Tuning a nanobody against a RelE/ParE family toxin

The target is a RelE/ParE family toxin from Campylobacterota, the toxic partner in a bacterial toxin-antitoxin system. The site runs along its first helix and takes in the preceding strand and loop, plus part of a second helix.

Target sequence: MQIIRDEKYILKLQSILNFIAKDSFDRANQFKNNLDNQIDNLVNMPLKCRKSIYFSDENIRDLIFMGYVIPYKIDENRITIIGINKYKDSLF

Starting nanobody (VHH): QLQLVESGGGLVQAGGSMRLSCAASGSISNYVMGWHRQAPGKQRELVAAIGSGGTYYDDSVKGRFTISRDNTKNTVYLQMNSLKVEDTAVYYCARFDESSSDWDYWGQGTQVTVSS

Folding the sequences together gives this model.
Amino acid sequence: MQIIRDEKYILKLQSILNFIAKDSFDRANQFKNNLDNQIDNLVNMPLKCRKSIYFSDENIRDLIFMGYVIPYKIDENRITIIGINKYKDSLF
Amino acid sequence: QLQLVESGGGLVQAGGSMRLSCAASGSISNYVMGWHRQAPGKQRELVAAIGSGGTYYDDSVKGRFTISRDNTKNTVYLQMNSLKVEDTAVYYCARFDESSSDWDYWGQGTQVTVSS
Repeated sequence: MQIIRDEKYILKLQSILNFIAKDSFDRANQFKNNLDNQIDNLVNMPLKCRKSIYFSDENIRDLIFMGYVIPYKIDENRITIIGINKYKDSLF
Repeated sequence: QLQLVESGGGLVQAGGSMRLSCAASGSISNYVMGWHRQAPGKQRELVAAIGSGGTYYDDSVKGRFTISRDNTKNTVYLQMNSLKVEDTAVYYCARFDESSSDWDYWGQGTQVTVSS
């Protein structure tokens, strides 16, 4: 099973990493490494996370990481990381 | 192997403008492309990035720099306006690798020097 990162996710992640890095380069690196580890582990249990709050498709799930929501889509042979956004207050 | 070649750098007075070009040896249309810069004694930092549906700009350049690309020429551009002395750096073009989640091909860089 293959992990693919959508360009929307990539651009939003770079914005988040640059923001953290202005305060601490080490914290930005830790954020990226920990997030990538959780994304890479999705191949082991792709349906474990909750159904997406952004999409009605049963094959779209939300990974929750450090106050961010990362929607991903599960297809036959791949997982596509769609985006990354802050939590909305209405859910919690 | 993808090769990236930057051009267009040089010396410019503060307040001036400059356009950088990054010629790719292959297609870039399905990739996020970025311009990074490294000032002496500082960490390399992402300045701007462009994908198929959007752009990113660092706050220090927002409103002054514009990233664009021409997929038919496999070229990425950085238009730099209202240049400041703190924009002095070596500017690098890079491609983002979706699989490794990191920038994998880099140009050799082009020097931009902004004089007061």

On the toxin, the strand presents Ile4 and Arg5, followed by the acidic pair Asp6 and Glu7. Ile10, Leu11, Gln14, Ser15, Asn18 and Lys22 line the first helix, and Phe25, Lys32 and Asp36 the second. Numbering is sequential along each chain and follows no antibody scheme.

Each round mutates the nanobody and compares the result with the reference, the best design so far. All structures and outcomes here come from computation, with nothing measured in the lab.

1. Gly51 to Tyr, in CDR2, scores far below the starting design. The glycine only grazes the toxin's Glu7 and Leu11, and with tyrosine the nanobody cannot be placed reliably on the target. There is probably too little room for a ring here.

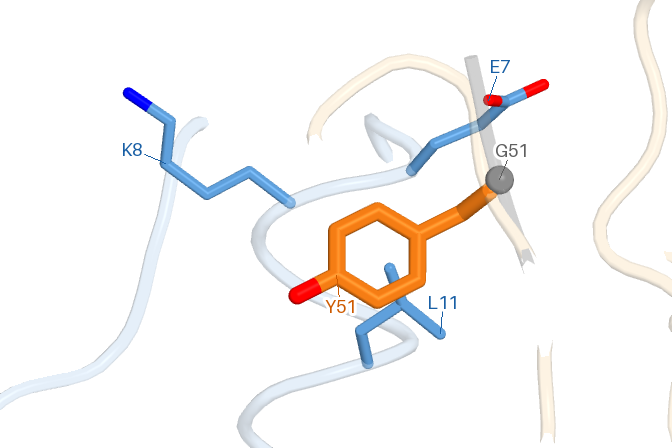
Gly51 to Tyr, overlaid on the reference pose near Glu7, Lys8 and Leu11, with the old side chain in gray, the new one in orange and toxin residues in blue. In every panel, a dashed line is a polar contact in that particular model; a bond that most other predictions lack is treated as absent in the text.

2. Tyr56 to Phe, in CDR2, is predicted to bind better and becomes the reference. The ring still rests against the toxin's Ser15 and Asn18, but losing the hydroxyl removes a hydrogen bond to Asn18. The nanobody's Asp58 now bonds to that residue instead, suggesting that the ring's main job is packing and a neighbor can supply the polar contact.

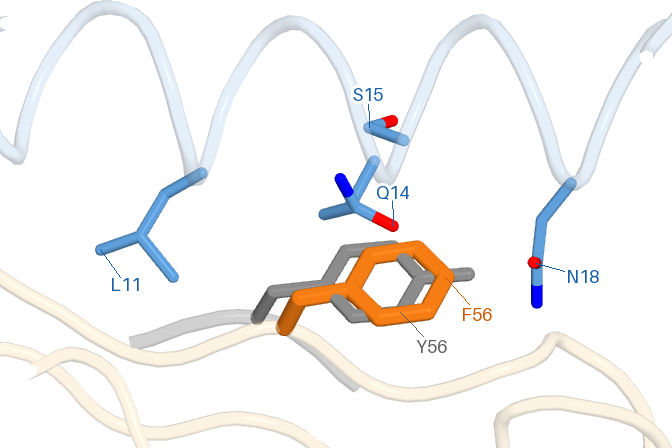
Tyr56 to Phe beside the toxin's Leu11, Gln14, Ser15 and Asn18.

3. Gly53 to Arg, in CDR2, is strongly disfavored by the calculation. The glycine has no consistent contact with the toxin, and the variant gives no trustworthy complex, so the contacts do not explain the loss.

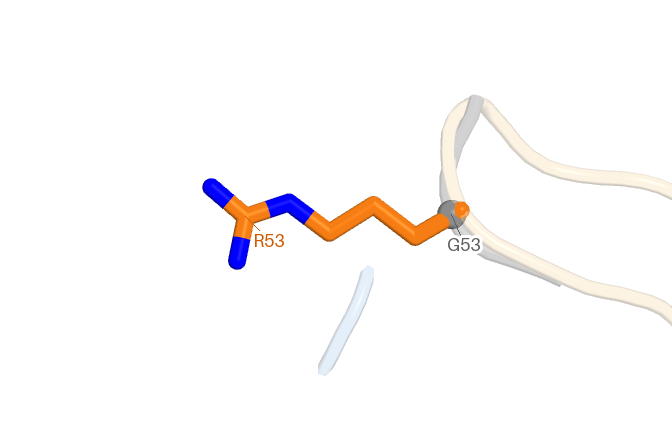
Gly53 to Arg on the reference pose, with no toxin residue near enough to draw.

4. Tyr31 to Asp in CDR1, with Ser101 to Tyr in CDR3, scores far below the reference. Tyr31 only brushes the toxin's Glu7, whereas Ser101 lies against Arg5, hydrogen bonds to Asp36 and engages Lys32 through its backbone. The variant has no dependable pose, and either mutation could be responsible.

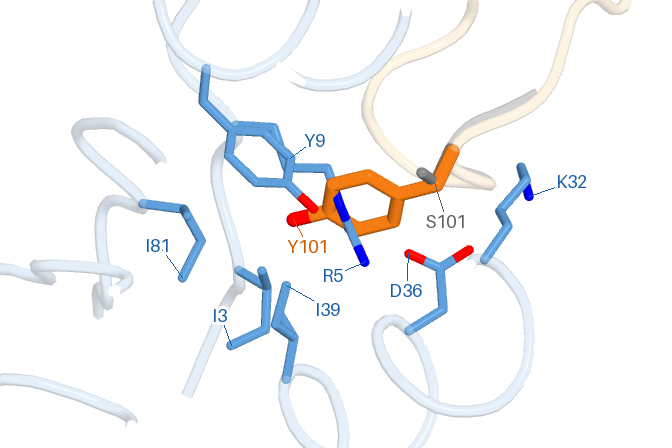
Ser101 to Tyr on the reference pose, among toxin residues including Arg5, Lys32 and Asp36.

5. Tyr31 to Glu is predicted to bind much worse. No convincing complex forms, despite the tyrosine's marginal contact. A negative charge near the toxin's Glu7 may be repelled, which could also apply to the aspartate in round 4.

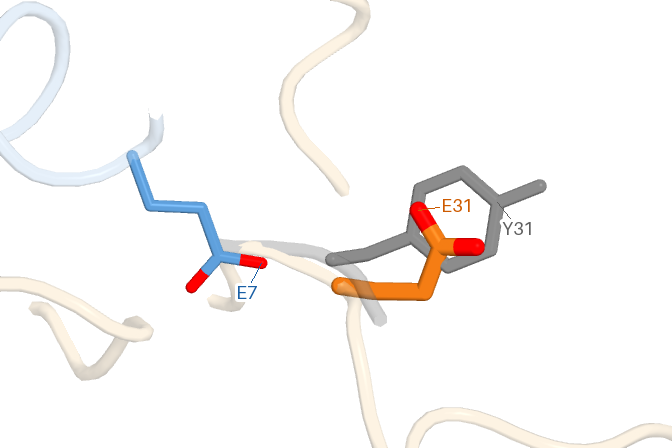
Tyr31 to Glu on the reference pose, next to the toxin's Glu7.

6. Phe56 to Tyr, with Phe96 to Tyr in CDR3, is strongly disfavored. In the reference, Phe56 meets the toxin's Ser15 and Asn18 while Phe96 covers Ile10; the variant's placement is uncertain. The first mutation undoes round 2, and the second may add to the cost by bringing a hydroxyl into a hydrophobic contact.

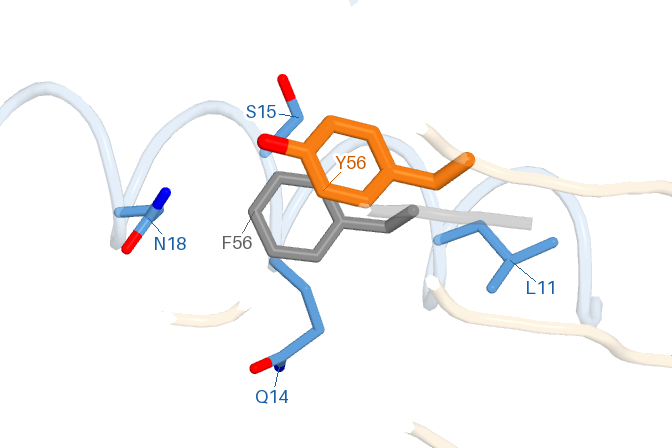
Phe56 to Tyr beside the toxin's Leu11, Gln14, Ser15 and Asn18.

7. Ser101 to Arg scores far below the reference. The serine's contacts with the toxin's Arg5, Lys32 and Asp36 give way to an unreliable pose. A long, positive side chain is probably a poor match for a spot flanked by two positive residues.

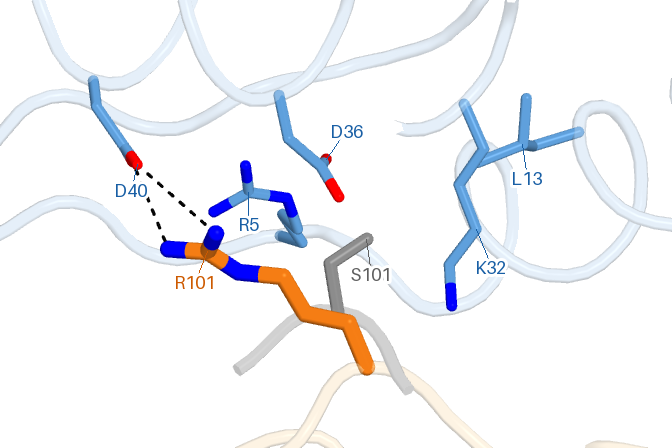
Ser101 to Arg near the toxin's Arg5, Lys32, Asp36 and Asp40.

8. Val32 to Thr in CDR1, with Ser101 to Asp, is predicted to bind much worse. The nanobody docks differently: residue 32 leaves the toxin's Glu7 and Ile10 to touch Gln14 and hydrogen bond to Asn18, while residue 101 trades its usual partners for a salt bridge with Lys12. These contacts apparently fail to replace the old ones, though the two mutations' effects cannot be separated.

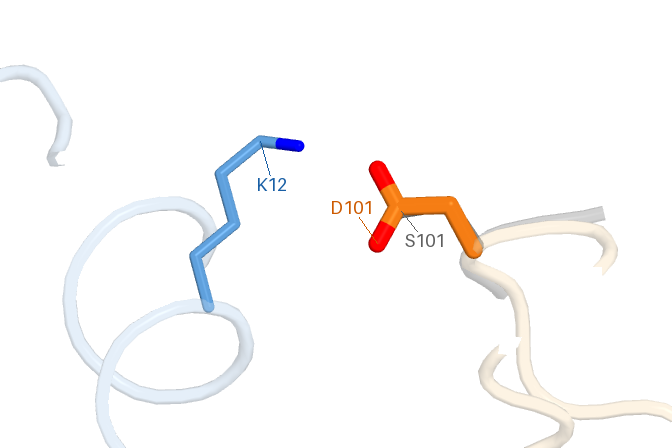
Ser101 to Asp near the toxin's Lys12, with the reference nanobody overlaid on the new pose.

9. Ser52 to Asn with Gly53 to Arg, both in CDR2, is favored by the calculation, and both carry forward. Residue 52 loses its side-chain hydrogen bond to the toxin's Glu7 but keeps its backbone one. Arg53 lies against Glu7 and forms salt bridges with it and Asp6, while the backbones of Arg53 and Gly54 add hydrogen bonds to Glu7. The same arginine fares badly alone in round 3, so Asn52 may help the loop present it to the acidic pair.

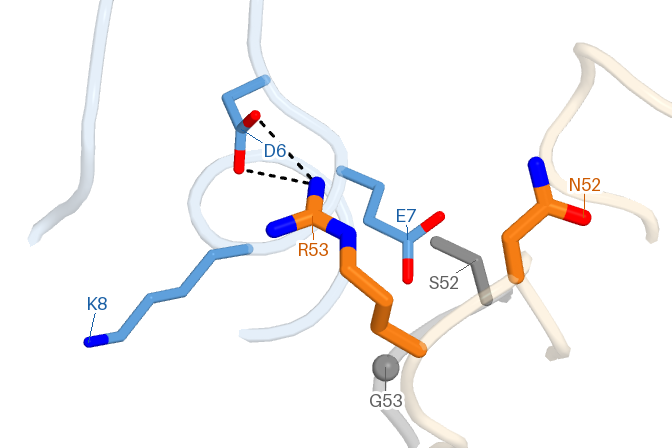
Ser52 to Asn and Gly53 to Arg beside the toxin's Asp6, Glu7 and Lys8.

10. Arg53 to Tyr scores far below the new reference. Tyrosine cannot form the arginine's salt bridges with the toxin's Asp6 and Glu7, and no reliable pose emerges. Charge likely matters more than bulk here.

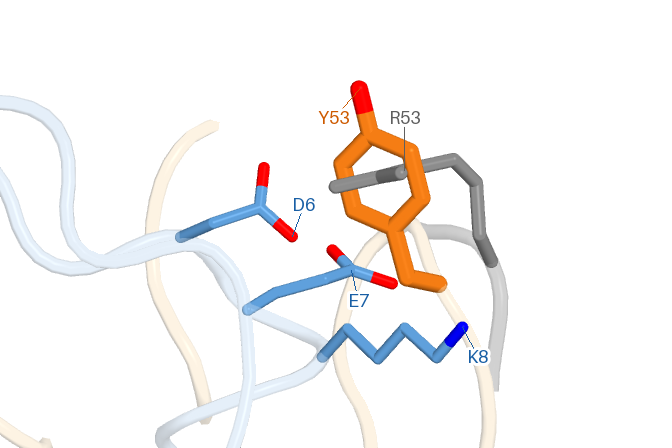
Arg53 to Tyr on the reference pose, near the toxin's Asp6, Glu7 and Lys8.

11. Phe96 to Arg is heavily disfavored. The phenyl ring sits against the toxin's Ile10, and with arginine the model finds no credible arrangement. A charged group is presumably a poor partner for that nonpolar side chain.

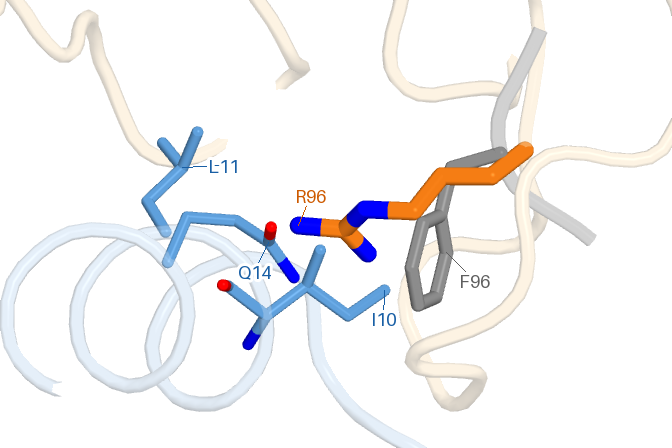
Phe96 to Arg on the reference pose, facing the toxin's Ile10, Leu11 and Gln14.

12. Phe56 to Ala with Ser101 to Asp is predicted to bind far worse. Alanine removes a ring that now spans the toxin's Gln14, Ser15 and Asn18, and aspartate puts an acid where serine bonds to the toxin's Asp36. Either could account for the lack of a dependable pose.

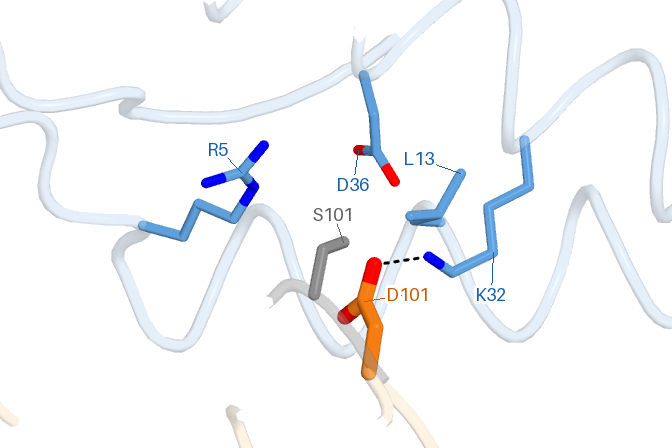
Ser101 to Asp near the toxin's Arg5, Leu13, Lys32 and Asp36.

13. Gly51 to Asp with Ser101 to Gln scores far below the reference. The complex is too uncertain to read new contacts from. Asp51 may crowd or repel the toxin's Glu7, and Gln101 may be too long to copy serine's bond to Asp36, but neither is tested alone.

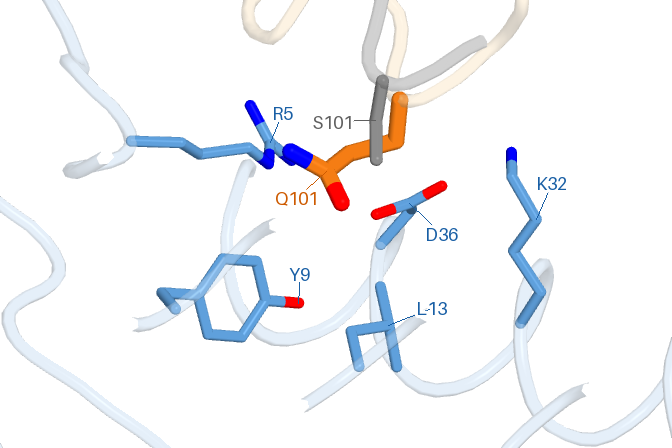
Ser101 to Gln on the reference pose, among toxin residues including Arg5, Lys32 and Asp36.

14. Gly54 to Ile, in CDR2, is strongly disfavored. The glycine's backbone hydrogen bonds to the toxin's Glu7, and the variant has no clear docking position. A branched side chain may prevent the loop from taking the shape that bond needs.

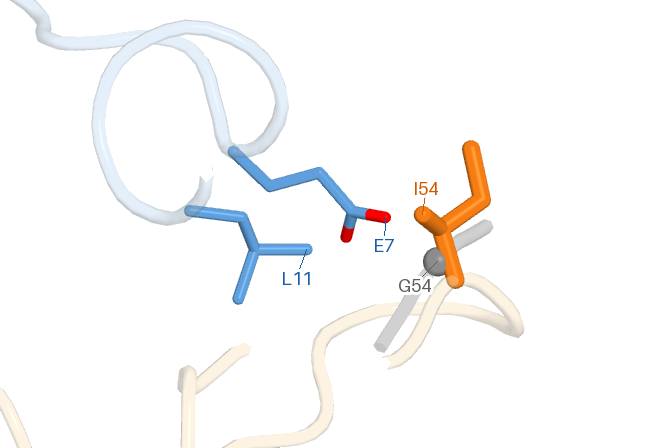
Gly54 to Ile on the reference pose, near the toxin's Glu7 and Leu11.

15. Glu98 to Gln, in CDR3, scores above the reference and is kept. The backbone hydrogen bond to the toxin's Arg5 remains, and Gln98 also touches Ile4 and bonds to the Arg5 backbone through both its own backbone and its side chain. The nanobody's Ser99 and Ser101 gain hydrogen bonds to Arg5 too. Unlike glutamate, a glutamine side chain can donate a hydrogen bond, which may help CDR3 settle along the strand.

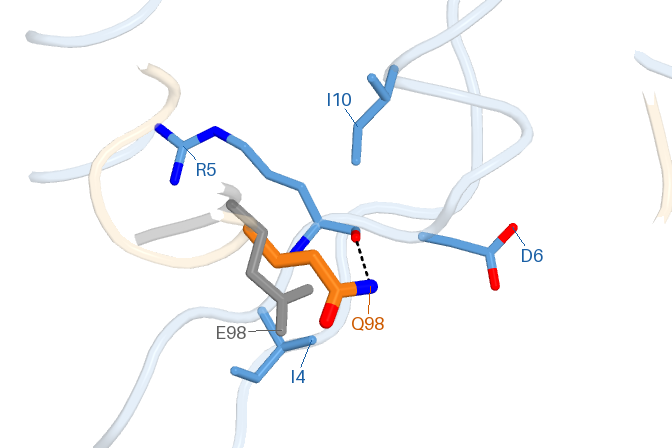
Glu98 to Gln beside the toxin's Ile4, Arg5, Asp6 and Ile10.

16. Arg53 to Leu with Ser101 to Arg is predicted to bind much worse. Leu53 keeps the contacts with the toxin's Glu7 but loses the salt bridge to Asp6. Arg101 gains a salt bridge with Asp40, yet gives up serine's hydrogen bonds to Arg5 and Asp36 and brings its charge close to Arg5. The nanobody's Gln98 and Ser99 each lose a backbone bond to Arg5 as well, so both mutations plausibly contribute.

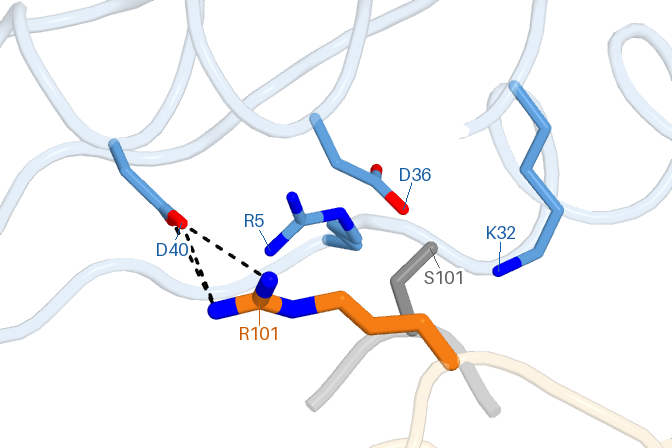
Ser101 to Arg amid the toxin's Arg5, Lys32, Asp36 and Asp40.

17. Gly51 to Leu scores far below the reference. Leucine presses against the toxin's Glu7, and Gln98 picks up a contact with Ile10. However, the nanobody's Val32 and Arg53 stop packing against Glu7, and Gly54 loses its hydrogen bond to it. The added side chain seems to displace its neighbors, consistent with the crowding suspected in round 1.

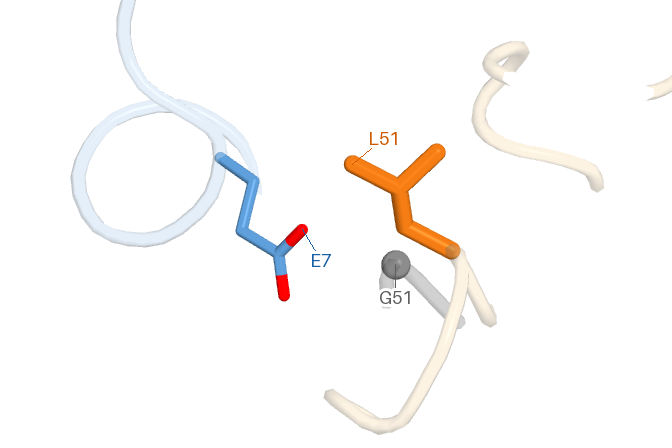
Gly51 to Leu next to the toxin's Glu7.

18. Phe96 to Asp with Asp102 to Gln, both in CDR3, is strongly disfavored. Phe96 covers the toxin's Ile10, Asp102 only skims Lys32, and the variant cannot be placed with confidence. Losing the ring is a plausible cause, given round 11, but the pairing leaves that unproven.

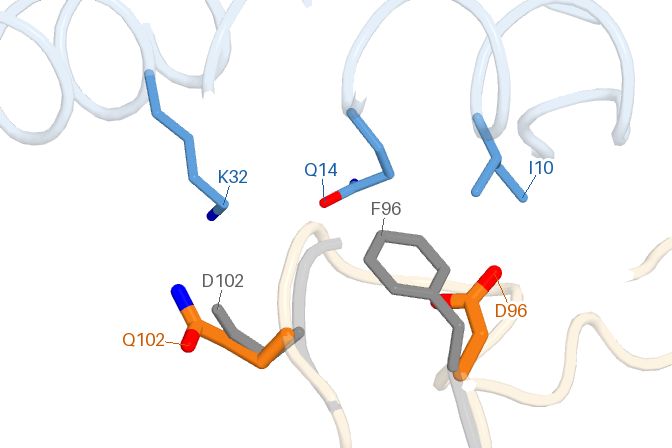
Phe96 to Asp and Asp102 to Gln on the reference pose, with the toxin's Ile10, Gln14 and Lys32.

The best design overall is the one from round 15, carrying Ser52 to Asn, Gly53 to Arg, Tyr56 to Phe and Glu98 to Gln. It scores far above the start, and its interface is predicted with confidence.

Final nanobody: QLQLVESGGGLVQAGGSMRLSCAASGSISNYVMGWHRQAPGKQRELVAAIGNRGTFYDDSVKGRFTISRDNTKNTVYLQMNSLKVEDTAVYYCARFDQSSSDWDYWGQGTQVTVSS

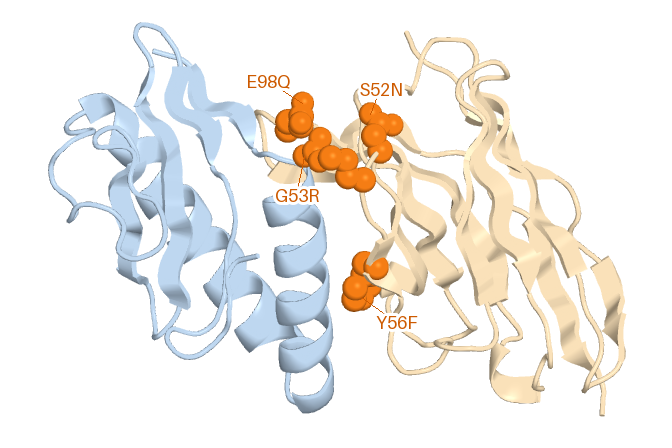
The final complex, with the toxin in pale blue, the nanobody in pale orange and the side chains that differ from the start as orange spheres.

What does this toxin want from a binder? At its Asp6 and Glu7, the predictions favor a CDR2 that offers backbone hydrogen bonds and a positive Arg53, provided Asn52 comes with it. Along its strand they favor neutral, polar CDR3 residues: Gln98 to pair with the Arg5 backbone, and a small Ser101 to fit among Arg5, Lys32 and Asp36.

On the first helix, the predictions favor nonpolar packing, with the nanobody's Val32 and Phe96 against Ile10 and its Phe56 across Gln14, Ser15 and Asn18. The nanobody's Gln43, Leu46, Asp58, Asp59 and Trp103 extend the modelled interface, though no round tests them.

The calculations argue against bulk at the nanobody's Gly51 and Gly54, an acid at position 31, a charge in place of Phe96, and large or charged replacements for Ser101, where only arginine is tested alone. Even positions that hardly contact the toxin deserve care, since mutating them can sharply weaken predicted binding.